User: The target is the DUF4864 domain-containing protein from Opitutae.

Target sequence: MKRICRCLARSLPAVAASLMLALTACSSENSEAAKLKQLERNFRAANQAKTIDPMLALYHLEGAADNTVALLKNALSYELGLPIASIDFEPLSGAPEEQIDYVHDGVTFGPSLPPRYRMRVSYDLKDRFSSLFTIGISPDGNWRIVCAKPKSETLPAPISLSNAPF

Starting binder: MLDLEEYKERLEANKDDLEAVQELFDEFKEEADKELAKIKDEEEAIELRHEVLKMVRLFIQVMAERVNAR

The predicted pose of the binder on its target:
Amino acid sequence: MKRICRCLARSLPAVAASLMLALTACSSENSEAAKLKQLERNFRAANQAKTIDPMLALYHLEGAADNTVALLKNALSYELGLPIASIDFEPLSGAPEEQIDYVHDGVTFGPSLPPRYRMRVSYDLKDRFSSLFTIGISPDGNWRIVCAKPKSETLPAPISLSNAPF
Amino acid sequence: MLDLEEYKERLEANKDDLEAVQELFDEFKEEADKELAKIKDEEEAIELRHEVLKMVRLFIQVMAERVNAR
Repeated sequence: MKRICRCLARSLPAVAASLMLALTACSSENSEAAKLKQLERNFRAANQAKTIDPMLALYHLEGAADNTVALLKNALSYELGLPIASIDFEPLSGAPEEQIDYVHDGVTFGPSLPPRYRMRVSYDLKDRFSSLFTIGISPDGNWRIVCAKPKSETLPAPISLSNAPF
Repeated sequence: MLDLEEYKERLEANKDDLEAVQELFDEFKEEADKELAKIKDEEEAIELRHEVLKMVRLFIQVMAERVNAR
């Protein structure tokens, strides 16, 4: 079916966008760049919102402990509205905070999504303060900010300490 | 007035006691929210929120280090 369709393939380059998308390594990079740019736009909009809810929506929170979400809300509430100077995407550096891998009370914690990039948000403040987020691709195909969550192979124990409320 | 250096000293003094750090964090947050609520000037509020955010991150880092040390 394939290369007899060479006449079709010539027609296909002229006609079939789906096969051009299937040629696709370049498409994947373009789609990735476009989706990273979308995350940047969403972060800027969320930063200007009246509540932290749009900012929380940028996170992949599925499976995160309540305490993780509570600590995240605390930090985000003070970051909201700080004047952004730039948003940059960087490769993973190997820094310890990228490696969400710890055990507490028999519960193993890991990243909510596989880490892929860092997102550096630099603020227009006197000390050039910045926030450095870890991001990954959610199952819906969108870039999301990574947080800690319990791993499924870990037996239940109080998931309290790093994510304690409180 | 929020005394950031006092909180840093208390945090250092208690950093090996996760429960004490959590209680101190709650105390800090309550006082910080009260001080922020008094500020009407946007630039002044941004400046204090920036300092509060740095403290909140320090608390979270200490709590995370305690968990990692398990």

Expert: All structures and binding effects here are computed estimates, untested by experiment.

User: In the first trial, does I60V compromise binding relative to the starting design?

Expert: Yes, it is predicted to. Ile60, in the binder's third helix, only grazes the target's Leu71 and Ala75. The smaller valine rests against Leu71, but binder Phe25 loses its hold on that residue, so the trade may be a poor one. The starting design remains the incumbent.

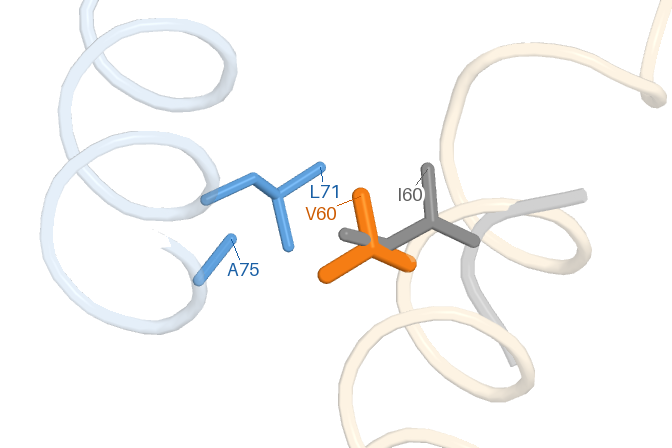
I60V beside Leu71 and Ala75, with the old side chain gray, the new one orange and target residues blue. The close-ups each come from a single predicted structure, whose polar contacts are dashed; the text goes by what most predictions agree on, which may be fewer bonds.

User: Say we engineered R66D into the binder. Gain, loss, or no real change?

Expert: A predicted gain. Neither residue at this loop position touches the target steadily, but the binder shifts. Its Ile46 and Ile60 settle against target Pro83 and Leu71, while contacts from its Phe25, Arg57 and Val67 lapse. The charge reversal seems to act indirectly. R66D joins the incumbent.

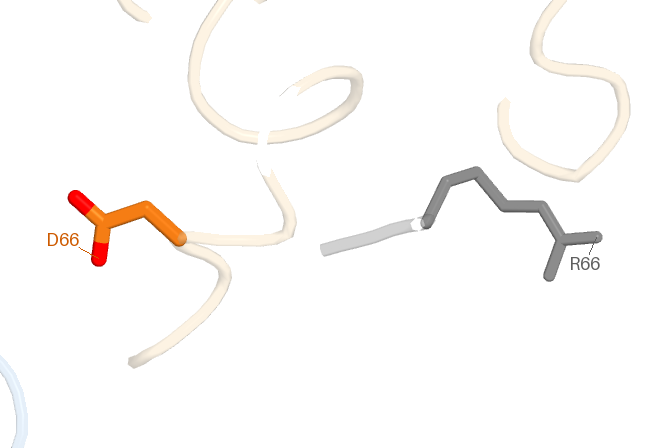
R66D, with the old binder laid onto the new pose and no target residue close enough to draw.

User: What is the expected affinity change for L18Y with L53W?

Expert: A large predicted decrease. In helix 2, Tyr18 hydrogen-bonds to target Asn67 and leans on His104, which leucine only brushed. In helix 3, Leu53 sat among target Ala75, Tyr78, Glu79 and Phe129; tryptophan trades Ala75 for Ser131. The binder shifts, and its Arg57 loses a salt bridge to target Glu79 and a hydrogen bond to Ser131. Crowding by tryptophan is plausible, though the replacements cannot be judged separately.

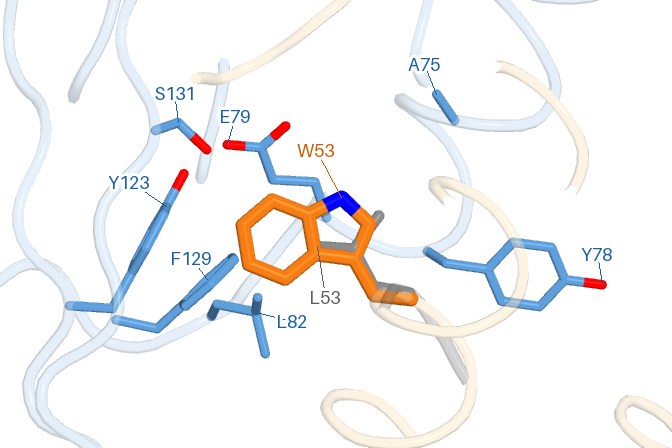
L53W among target residues including Ala75, Tyr78, Glu79 and Phe129.

User: Give a verdict on I46L: tighter, looser, or same binding?

Expert: Looser, in the prediction. Ile46 in helix 3 touches target Pro83, and leucine reaches Leu82 and Leu125 as well. Extra hydrophobic contact ordinarily helps, so the contacts don't explain this loss.

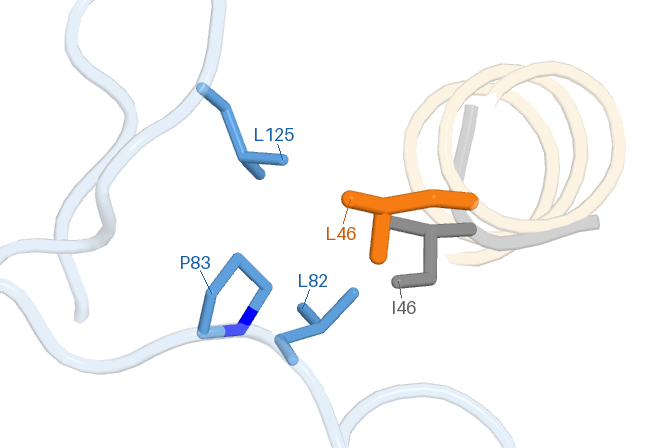
I46L near target Leu82, Pro83 and Leu125.

User: Can the L53M variant out-bind the incumbent?

Expert: No, it is predicted to fall short. Methionine keeps target Tyr78, Glu79 and Phe129 and adds Leu82, but gives up Ala75. Binder Val56 also loses Ala75, and Lys54 loses Phe129, despite new contacts from His50 and Ile60. Compact, branched leucine probably fits here better than a longer side chain.

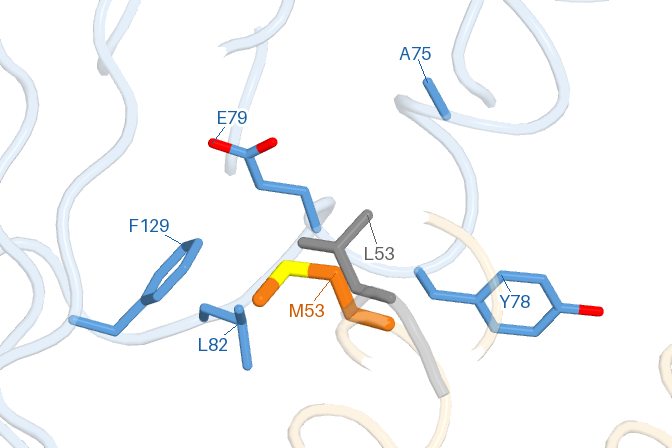
L53M with target Ala75, Tyr78, Glu79, Leu82 and Phe129.

User: Is V56L likely to strengthen binding?

Expert: No, it is predicted to weaken it greatly. Val56 in helix 3 nestles against target Ala75 and Tyr78. Leucine keeps only Tyr78, binder Leu53 comes off that ring, and binder Phe25 moves from target Asn74 to Leu71. The space seems too tight for another carbon.

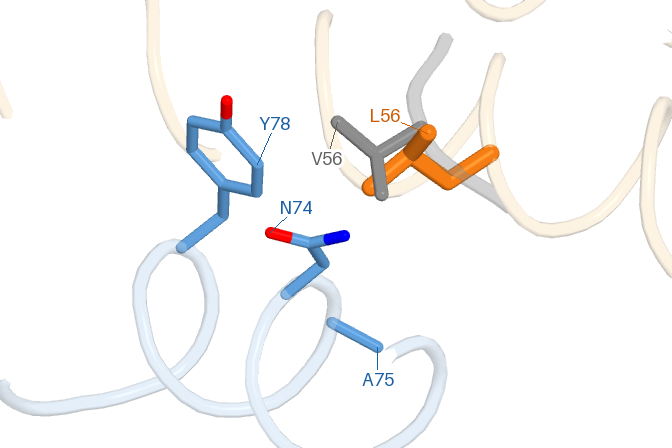
V56L facing target Asn74, Ala75 and Tyr78.

User: Does R57G compromise binding relative to the incumbent?

Expert: Yes, the prediction is weaker binding. Arg57 in helix 3 forms a salt bridge with target Glu79, lies against Phe129 and hydrogen-bonds to Ser131. Glycine does none of this, and binder Lys54 also slips off Phe129. Those losses likely outweigh a new contact between binder Val67 and target Thr68.

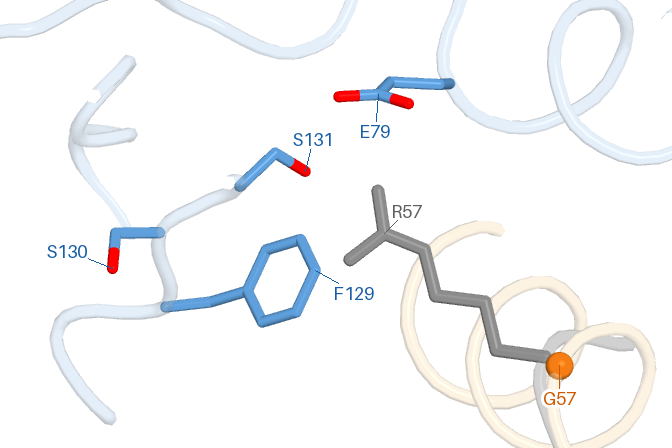
R57G near target Glu79, Phe129, Ser130 and Ser131.

User: Say we introduced E19A. Gain, loss, or no real change?

Expert: No real change is predicted. Neither glutamate nor alanine at this helix 2 position makes lasting contact with the target. The binder shifts, but the incumbent stands.

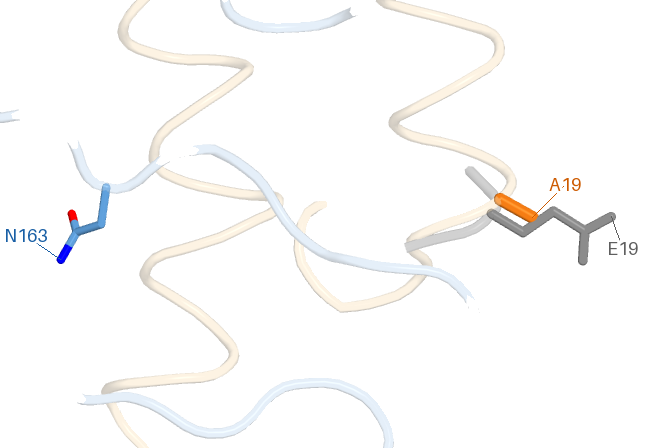
E19A with target Asn163.

User: What is the expected affinity change for A64G?

Expert: A predicted increase. Ala64, in the loop after helix 3, skims target Leu71, Tyr102 and His104, and glycine skims just the last two. The gains come next door: binder Glu65 hydrogen-bonds to target Asn67 and rests on Leu71, while binder Asp66 meets Tyr102. Glycine's backbone freedom may let the loop settle onto the target. A64G is carried forward.

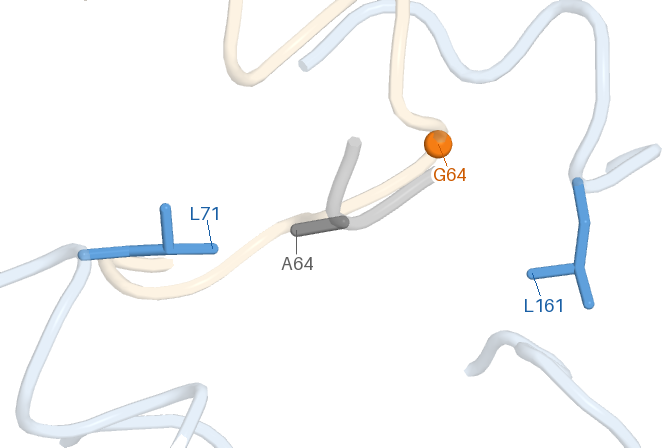
A64G near target Leu71 and Leu161.

User: Your verdict on K54N with D66N: tighter, looser, or the same?

Expert: About the same, as modeled. In helix 3, Asn54 loses lysine's salt bridge to target Asp127 and most of its contact with Phe129. Binder His50 also loses its hydrogen bond to Asp127, and Leu53 its contact with Tyr78. In the loop, Asn66 stays on target Tyr102 and adds a hydrogen bond to the Glu97 backbone. The effects may cancel, or both may be small. Neither replacement is kept.

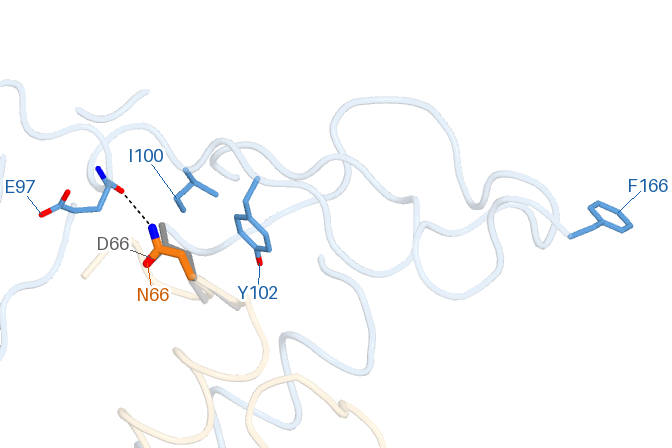
D66N with target Glu97, Ile100, Tyr102 and Phe166.

User: Can L18F with V56G out-bind the incumbent?

Expert: No, it is predicted to fall far short. Phe18 presses on target His104 more than leucine did, but Gly56 abandons valine's contacts with Asn74, Ala75 and Tyr78. Binder Leu53 loses Ala75, and Glu65 loses hydrogen bonds to target Asn67 and His104. A cavity at 56 is a reasonable suspect, as is glycine's poor fit in helices, but Phe18 could share the blame.

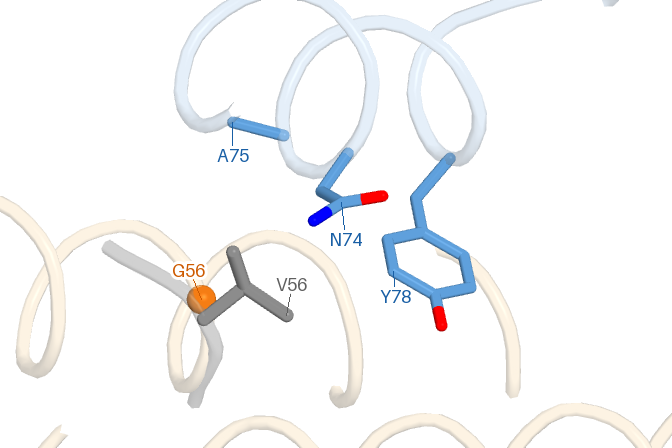
V56G opposite target Asn74, Ala75 and Tyr78.

User: Is K29L with R49K likely to strengthen binding?

Expert: Yes, the prediction favors it. In helix 2, Leu29 keeps lysine's contact with target Asn74 and adds Tyr78. In helix 3, Lys49 preserves arginine's hydrogen bond to the target's Leu80 backbone and also lies against Tyr78. Fuller burial of that ring may explain the gain, though neither replacement can be credited alone. Both enter the incumbent.

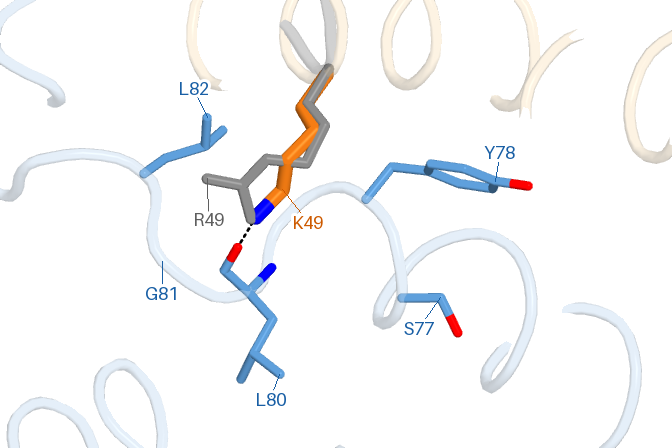
R49K beside target Ser77, Tyr78, Leu80, Gly81 and Leu82.

User: Does H50A compromise binding?

Expert: No, it is predicted to roughly match the incumbent. His50 in helix 3 touches target Leu125 and Phe129 and hydrogen-bonds to Asp127; alanine keeps only Phe129. Binder Glu47 picks up Leu125 and hydrogen-bonds to the target's Lys126 backbone, which may compensate. His50 stays.

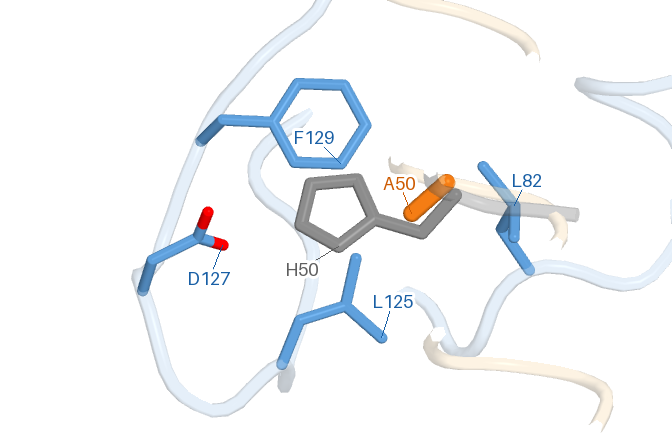
H50A near target Leu82, Leu125, Asp127 and Phe129.

User: Say we combined A13E and E19A. Gain, loss, or no real change?

Expert: No real change in predicted binding. These positions, in helices 1 and 2, have no stable contact with the target before or after. Binder Leu29 lets go of target Asn74, apparently at little cost.

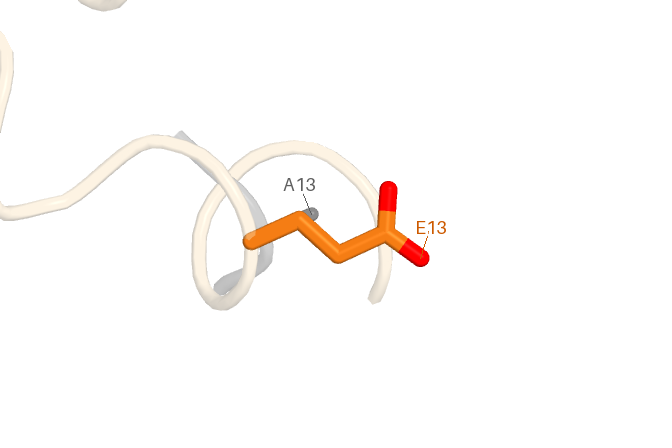
A13E, with no target residue close enough to draw.

User: What is the expected affinity change for V67Y?

Expert: None to speak of is predicted. In the incumbent's terminal loop, Val67 touches target Thr68, Leu71 and Leu72 and forms a backbone-to-backbone hydrogen bond with Ala148. Tyrosine keeps only Leu72 and that bond, and binder Asn68 comes off Leu72. The backbone bond may matter more than the side chain.

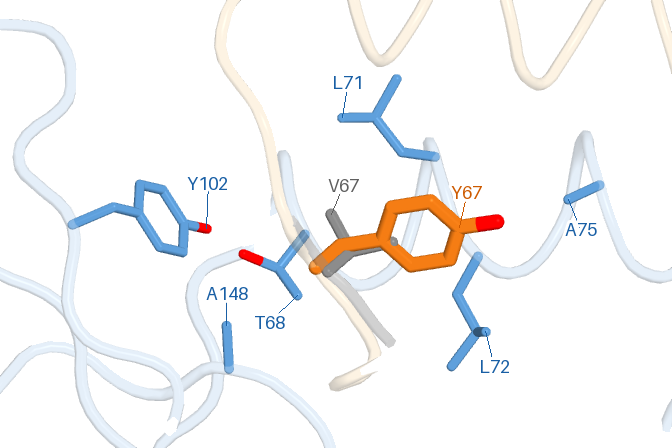
V67Y among target residues including Thr68, Leu71, Leu72 and Ala148.

User: And the verdict on G64S: tighter, looser, or the same?

Expert: Looser, by prediction. Serine brushes target His104, Ile159 and Ser160, where glycine brushed Tyr102 and His104. The binder shifts: its Met63 loses a backbone hydrogen bond to His104, and its Glu65 loses contact with Leu71 and a hydrogen bond to Tyr102. Binder Arg57 does gain a bond to the target's Ser130 backbone. Since alanine also trails glycine, even a small side chain seems to hinder this loop.

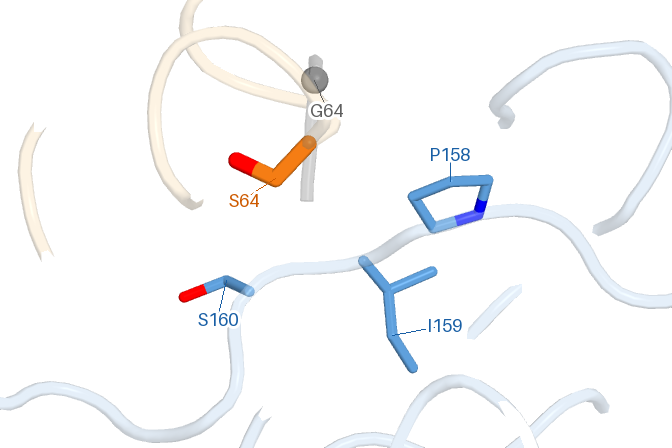
G64S near target Pro158, Ile159 and Ser160.

User: Can V67Y with R70Q out-bind the incumbent?

Expert: No, the prediction is roughly a tie. Tyr67 again keeps target Leu72 and the Ala148 bond while giving up Thr68 and Leu71. At the binder's tip, Gln70, like arginine, only grazes the target around Arg118 and Leu132. Binder Asn68 loses Leu72 and its hydrogen bond to target Tyr59, while Arg57 gains one to the Ser130 backbone. V67Y alone also ties, so R70Q appears to matter little.

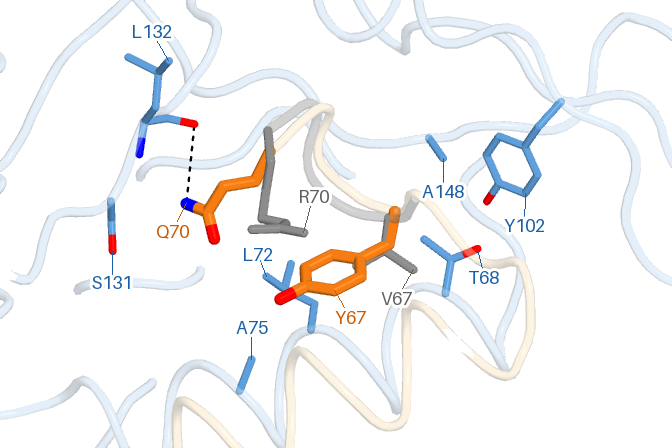
V67Y and R70Q with target residues including Leu72, Ser131, Leu132 and Ala148.

User: Which design is best overall?

Expert: The one carrying K29L, R49K, A64G and R66D. It is predicted to bind far better than the start, with a confidently modeled interface.

Final binder: MLDLEEYKERLEANKDDLEAVQELFDEFLEEADKELAKIKDEEEAIELKHEVLKMVRLFIQVMGEDVNAR

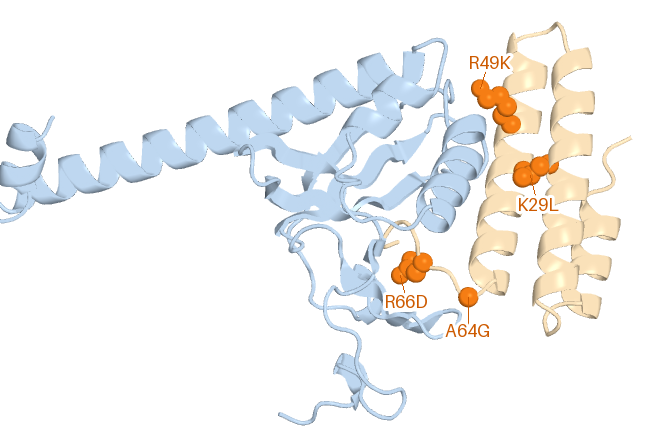
The final complex, with the target pale blue, the binder pale orange and the changed side chains as orange spheres.

User: What does this target want from a binder?

Expert: The predictions favor closely fitted nonpolar side chains around the target's Ala75 and Tyr78. That means leucine at binder position 53 and valine at 56, with Leu36, Val52 and the Leu29 and Lys49 pair also covering the ring, and Asp33 hydrogen-bonding to it. Isoleucine is preferred over leucine at 46 and over valine at 60. Arginine at 57 suits target Glu79, Phe129 and Ser131, whereas the binder's bonds to Asp127 look more negotiable.

In the binder's terminal loop, the predictions favor glycine at 64 and aspartate over arginine at 66. Binder Glu65 hydrogen-bonds to target Asn67, Tyr102 and His104, and the backbone at 67 pairs with target Ala148. Binder positions 13, 19, 50, 67 and 70 tolerate the replacements tried.

The predictions argue against longer side chains at 53 or 56, glycine at 57 and even a small side chain at 64. The designs pairing an aromatic residue at 18 with Trp53 or Gly56 fare very poorly too.